The target is a late embryogenesis abundant protein LEA-2 subgroup domain-containing protein from Alteromonadaceae.

Target sequence: MFENVVKVINFVNWSLVVATTAVVMSSWQMWAQRKHNRVSVTPHLSEHTRTSVNNGVISLQFNIANNGIGPAFINSFTVLHNGKKVDKDTDVPQLVAGRSKVNILHSSTHWLAKGASLAVNEKLTLFSLDVGQGSKNLKQELEAAFDEYDLVIEYSNAYKEHFVFDTREV

Starting antibody Fv, numbered sequentially along each chain: VH: EVQLQQSGPELVKPGASVKVSCKASGYTFDLYRIYWVKQNHGESLEWIAYIFPLTDNSFYNQKFQGKATVTLDKSSSTAFMHLNSLTSEDSAVYYCARANRREMFWGQGTLVTVSA VL: QAVVTQESALTTSPGETVTLTCRSSTGAITTGNGVNWVQEKPDHLFSGLIGVNNKREPGVPARFSGSLTGDKAVLTITGAQTEDEAIYFCALWYGVSLVFGGGTKLTVL

Here is the predicted structure of the unmutated complex.
């Protein structure tokens, strides 16, 4: 009788040891996985500007891309022109083209709002401009005019770690 | 010329609060981020807080959450840091800096001494 | 959390080339992190020296240069001068977080 009671008590104690060890190991594995997941979700915004000439049309695109390993969530989106803040939703391609008095064939403007996101490897065209080819220097003039603009973007990952993309720093 | 002029030294008792000012000149205040930095006993440096006047966003080093609060007065191009519930461990030199990955411009520092 | 390590002290002579190093506990330092070098002179006078992509800040002498080598950032003073006697910090960017090294006291005799 006493021997069977001792065996039951030892079995319960061993079960508690096994259960406790499993909880500790699972907690440690979850911690290690969480640390790995944080590295795996780091976003990285970069600028990608494209200029081409095709069939007498000059095309310029000002793009951003998320080249990181996780999604980027936009907290703020600011455009600067020669160090001055540009009003929200300003048609930057229109202003660039107006300096050279060219015929605009197509333009588009995309301002990102707070709460927007960029998936991994997503590329967005923020400003696009197509113009008829004019003077010899037109492409270079338009490129120089676009280069007067800068972006400052505050963004975060899914874990609310914060980042800044600032074209003045590149 | 970029300049950050900080307020003068503070001698305060434990449990009190202090507000350090940082007046910026020589650039457009709204366009650049301000960092606050603590120098312990003349050697180690720790960032305290970030504030960006353009967006009014601020972020804190977790170590200073609840200890430090940063604010701005854009009309005077001045940043402020408020430290509450001071202890002897808060005795340090505090700096403001206009900092990014290209460059850092530092204030002259503000000595805060907490003495019973 | 990241720990940034520097030599505690270095001694050099005028005209010598000296290198200061900066290492992160989290592994390699890349251009994506961003590294700044800062000089502290007596009393508590801080000046930025070098930013990302080896960018010298305005007014910094050409003898100061920065580089990334493997898992460390390096500040090189080519032809050290007596006025270069100071404490030098590296600062590493982790998003908006800024982590400073412990500082290297450079003595120029």

All structures here are modeled, and the effects on binding are estimates that no experiment has tested.

## Mutant 1: heavy L54R

Following heavy L54R, the antibody is predicted to bind far more weakly. In the parent sequence, this CDR-H2 leucine rests against target T78 and K85. Arginine would bring a positive charge close to that lysine, but the mutant cannot be placed reliably on the target, so repulsion is only a possible cause. Leucine stays.

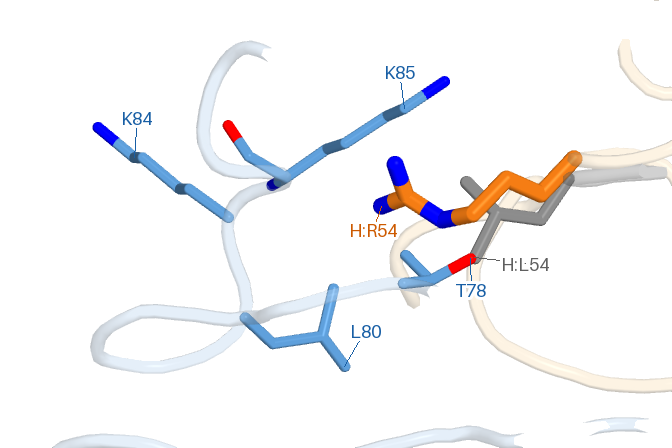
Heavy L54R laid onto the parent's pose, with the old side chain gray, the new one orange, and target T78, L80, K84 and K85 blue. Here and below, any dashes link polar atoms that lie close in one sampled model; the text goes by what most predictions agree on, which may be fewer bonds.

## Mutant 2: heavy L31H

Swapping in heavy L31H is expected to make a far weaker binder. The CDR-H1 leucine touches target G83 and makes a backbone hydrogen bond to target R168. Histidine keeps both, reaches target L80 and K84, and hydrogen-bonds to the G83 backbone. Meanwhile, heavy Y50 and T55 lose their packing against target V164 and S76, respectively. The local gains may come at the expense of the fit elsewhere, and the mutation is dropped.

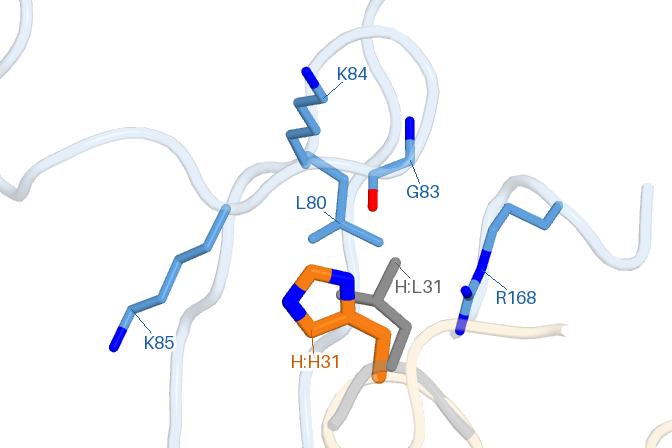
Heavy L31H beside target L80, G83, K84 and R168.

## Mutant 3: heavy L31K/R33K/R102S

For heavy L31K/R33K/R102S, the model gives greatly impaired binding. In the parent, heavy R33 forms salt bridges with target D166 and E169, while heavy R102 contacts E169 and hydrogen-bonds to the backbone of target R168. Disturbing this network is a plausible cause, but the mutant has no dependable pose, and none of the three mutations can be singled out. None is kept.

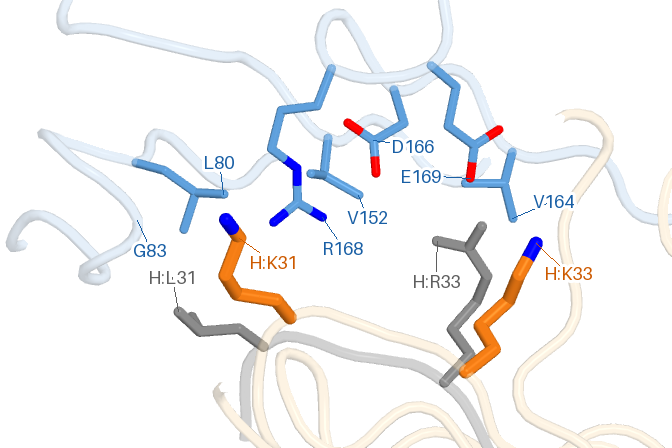
Heavy L31K/R33K with target L80, G83, D166, R168 and E169.

## Mutant 4: light G32R

With light G32R, predicted affinity improves over the parent sequence. The CDR-L1 glycine makes no lasting contact, whereas arginine lies against target H44 and hydrogen-bonds to the backbone of target N67. This new foothold appears to outweigh the loss of packing between heavy T55 and target S76. The mutant becomes the parent sequence.

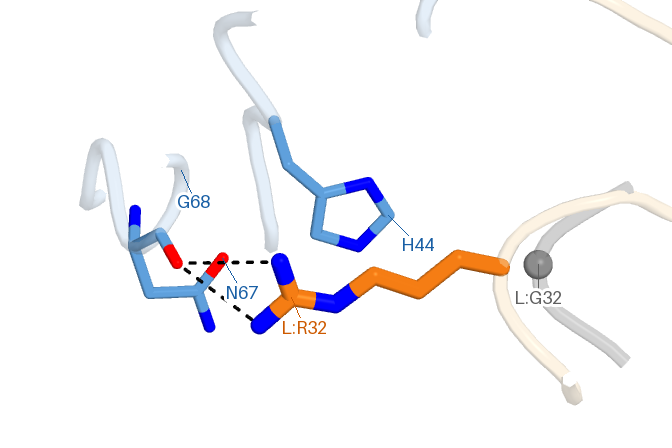
Light G32R beside target H44, N67 and G68.

## Mutant 5: light V96N

After light V96N, modeled binding is far weaker. The CDR-L3 valine forms a backbone-to-backbone hydrogen bond with target H162 and nestles against target H162 and F163. Valine is nonpolar and favors an extended backbone, so it probably suits this strand better than polar asparagine, although the mutant's own contacts are uncertain. Valine is retained.

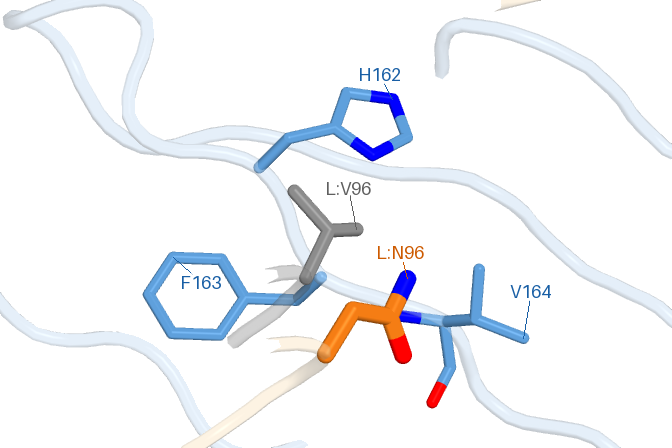
Light V96N with target H162, F163 and V164.

## Mutant 6: heavy L31V

Introducing heavy L31V is predicted to yield a stronger binder. In the current parent, leucine touches target L80 and G83. Valine gives up G83 but preserves the L80 contact and the backbone hydrogen bond to target R168. No added contact explains the gain, though the histidine result also fits a preference for a compact, nonpolar side chain. Valine joins the parent sequence.

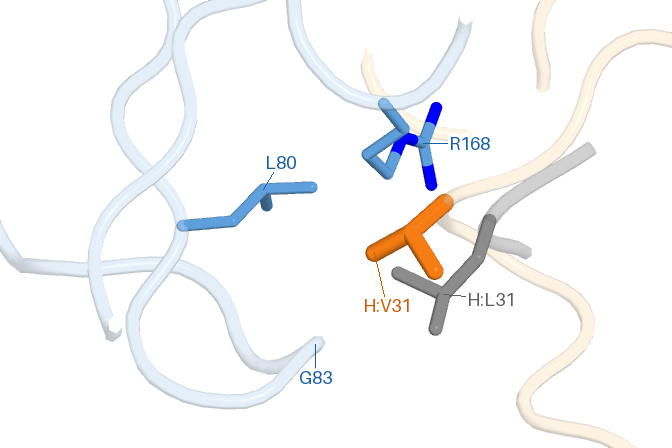
Heavy L31V near target L80, G83 and R168.

## Mutant 7: light K55N

The model shows essentially unaltered binding for light K55N. Neither lysine nor asparagine makes a persistent contact from this CDR-L2 position, which is probably why removing the charge matters so little. The parent sequence is unchanged.

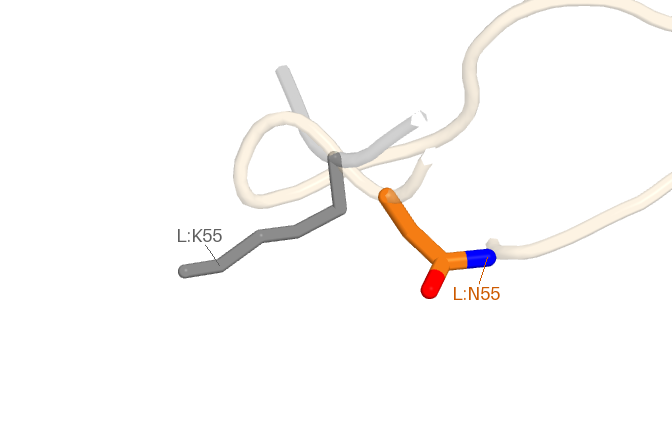
Light K55N, with no target residue close enough to be drawn.

## Mutant 8: heavy T28N/Y32E/R33K

Computed affinity declines with heavy T28N/Y32E/R33K. Heavy position 28 only grazes target G83, before and after. Heavy E32 replaces the tyrosine's packing against target R168 with a salt bridge. Heavy K33 still pairs with target E169 but loses target D166 and V164, perhaps because lysine cannot span partners as arginine's broad guanidinium group does. Packing also shifts in CDR-H2, with more lost than gained. The new salt bridge does not rescue the combination, which is set aside.

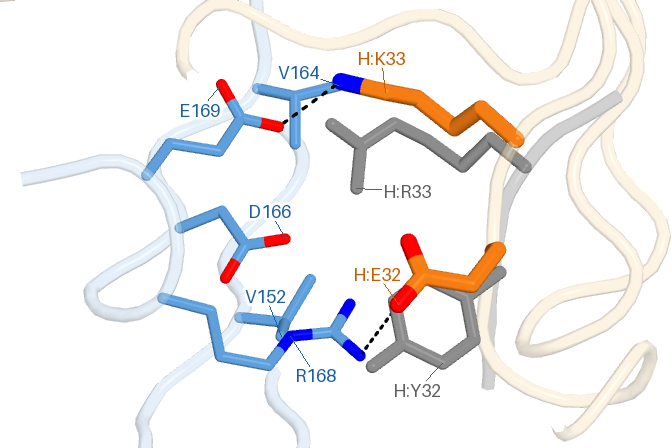
Heavy Y32E/R33K with target V164, D166, R168 and E169.

## Mutant 9: heavy R102Y, light R32Y/G95H

Following heavy R102Y and light R32Y/G95H, the antibody is expected to bind far more weakly. In the parent, heavy R102 lies against target E169, light R32 engages target H44 and N67, and light G95 brushes target H162 and F163. The mutations remove two positive charges and put a ring where there was no side chain. Either could be costly, but no reliable complex emerges to distinguish them. The parent sequence stands.

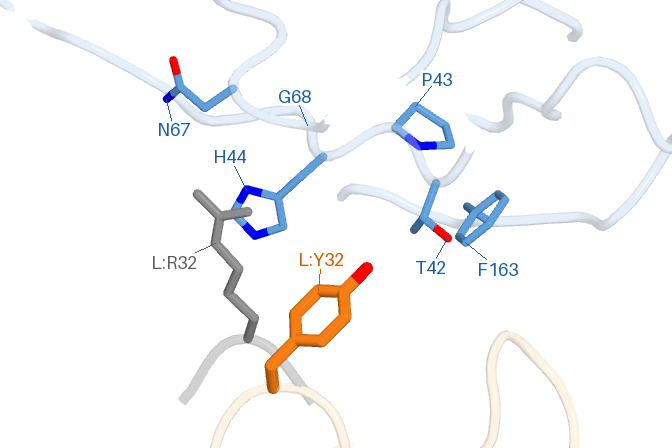
Light R32Y near target H44, N67, G68 and F163.

## Mutant 10: heavy Y32P/Y50T, light V96I

Swapping in heavy Y32P/Y50T and light V96I is predicted to leave a far weaker binder. Heavy P32 loses the tyrosine's contact with target R168, and the short heavy T50 neither hydrogen-bonds to target E154 nor reaches target V164. Heavy V31 also lets go of target L80 and R168, suggesting that proline distorts CDR-H1. Light I96 keeps the valine's contacts and adds target V164, but its own effect cannot be separated. All three mutations are discarded.

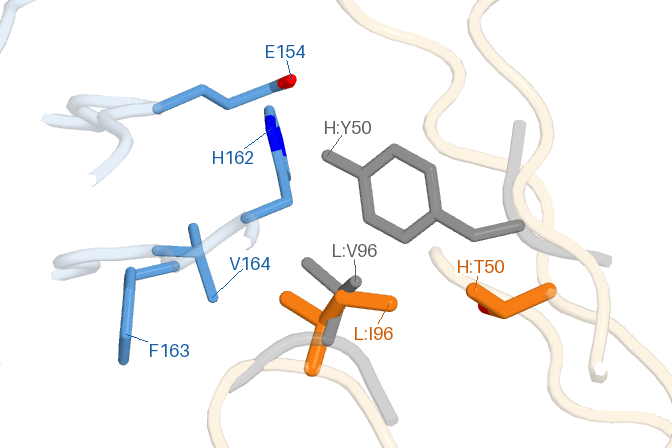
Light V96I and heavy Y50T with target E154, H162, F163 and V164.

## Mutant 11: heavy V31L/R101P, light R32S

Modeling heavy V31L/R101P with light R32S gives impaired binding. Heavy L31 regains target G83 but reverses an earlier favorable mutation. In CDR-H3, heavy R101 holds target E169 through packing, a salt bridge and a backbone hydrogen bond; proline, with neither a charge nor an amide hydrogen, makes only glancing contact. Light S32 loses target H44 and N67. Each mutation could contribute, and none is carried forward.

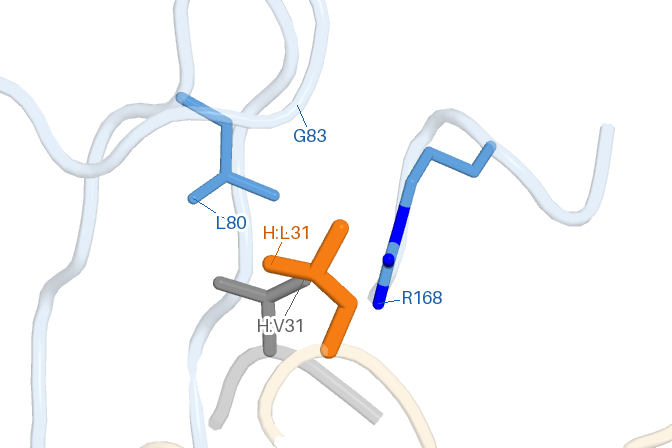
Heavy V31L beside target L80, G83 and R168.

## Mutant 12: heavy L54R/F59L/R102K

Predicted affinity falls far below that of the parent with heavy L54R/F59L/R102K. The original side chains meet the target at T78 and K85, at H162, and at E169, respectively, and the mutant's placement is too uncertain to show what survives. Heavy L54R was strongly unfavorable alone and may suffice to explain the result, leaving the other two mutations unresolved. The parent sequence is kept.

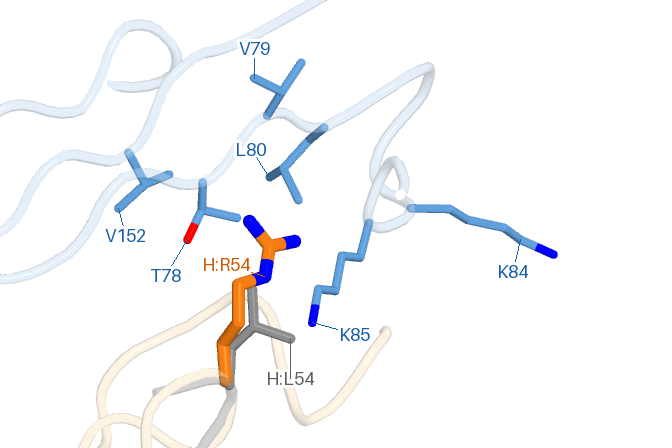
Heavy L54R laid onto the parent's pose, near target T78, L80, K85 and V152.

## Mutant 13: heavy Y32W/F59H, light R32N

After heavy Y32W/F59H and light R32N, the antibody is predicted to bind more strongly. Heavy W32 maintains the packing against target R168, offering a larger aromatic surface. Heavy H59 still lies against target H162 and adds a hydrogen bond to it, which a phenylalanine ring cannot supply. Light N32 keeps target H44 but gives up the bond to target N67. The histidine's hydrogen bond and the broader ring are both plausible contributors, though neither is isolated. All three mutations enter the parent sequence.

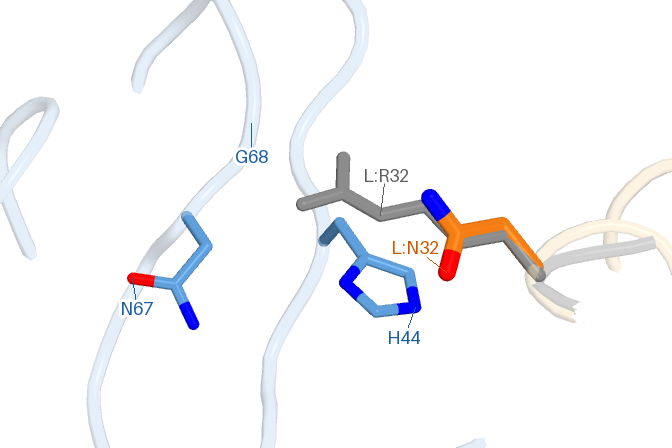
Light R32N beside target H44, N67 and G68.

## Mutant 14: heavy F52Q/T55V, light N32T

Introducing heavy F52Q/T55V and light N32T is expected to give a weaker binder. Heavy Q52 trades aromatic packing against target V152 and E154 for a hydrogen bond to E154. Heavy V55, lacking threonine's hydroxyl, loses its hydrogen bond and packing with that glutamate, and heavy Y50 loses its bond to it too. Light T32 still touches target H44, so the cost probably lies in CDR-H2, despite new contacts from heavy L54. The mutant is not adopted.

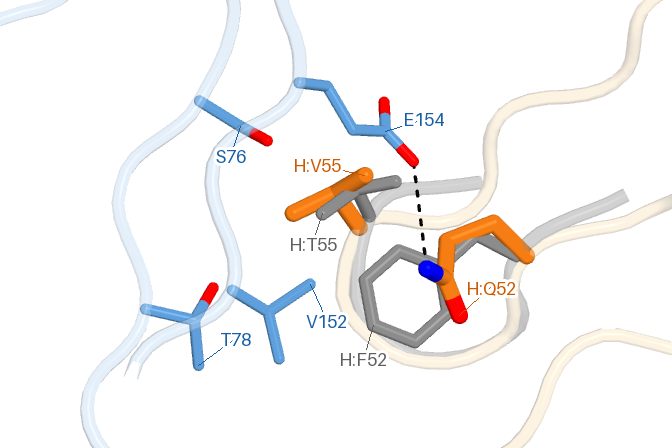
Heavy F52Q/T55V with target S76, T78, V152 and E154.

## Mutant 15: heavy T28V

For heavy T28V, modeled binding is about the same. Threonine and valine are similar in shape, and both only skim target G83. Heavy T55 loses its packing against target S76 with little apparent consequence. The parent sequence keeps threonine.

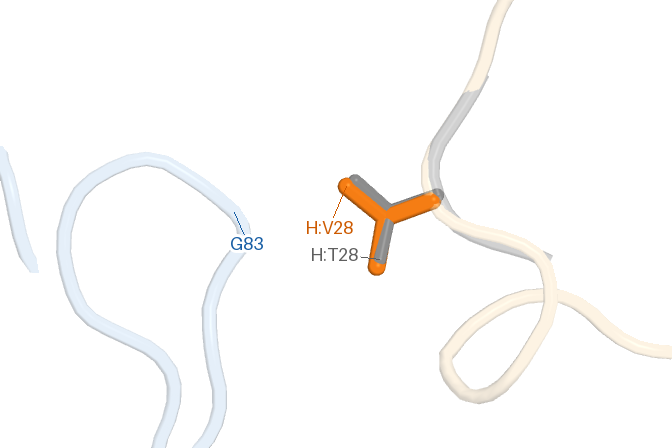
Heavy T28V near target G83.

## What the target asks of a binder

The best design is mutant 13, which carries heavy L31V/Y32W/F59H and light G32N relative to the starting antibody and is predicted to bind far better, with a confidently modeled interface.

Final sequence: VH: EVQLQQSGPELVKPGASVKVSCKASGYTFDVWRIYWVKQNHGESLEWIAYIFPLTDNSHYNQKFQGKATVTLDKSSSTAFMHLNSLTSEDSAVYYCARANRREMFWGQGTLVTVSA VL: QAVVTQESALTTSPGETVTLTCRSSTGAITTNNGVNWVQEKPDHLFSGLIGVNNKREPGVPARFSGSLTGDKAVLTITGAQTEDEAIYFCALWYGVSLVFGGGTKLTVL

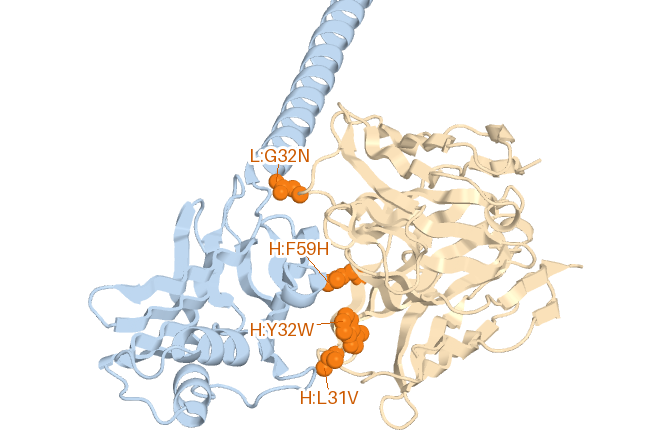
The final complex, with the target pale blue, the antibody pale orange, and side chains that differ from the start as orange spheres.

The predictions favor a binder that meets the target's acidic residues in two ways. Arginines at heavy 33 and 101 supply salt bridges to the site formed by target D166 and E169, with heavy R102 alongside. Target E154 instead receives hydrogen bonds from neutral heavy Y50, T55 and N57, while the rings of heavy Y50 and F52 cover target V164 and V152. Support for both arrangements comes from modeled contacts and combined mutations, so individual contributions remain uncertain.

Around this core, the models favor compact valine at heavy 31 against target L80, an aromatic ring at heavy 32 against target R168, and leucine at heavy 54 beside target T78 and K85. Target H162 is well served by a hydrogen-bonding ring at heavy 59 and a backbone-paired valine at light 96. At light 32, the preferred designs have a side chain that reaches target H44, as arginine and asparagine do.

The clearest choices to avoid are arginine at heavy 54, histidine at heavy 31 and asparagine at light 96. Combinations that put proline in the contacting loops or thin the network around target E154 also fare poorly, while the single mutations at heavy 28 and light 55 make little predicted difference.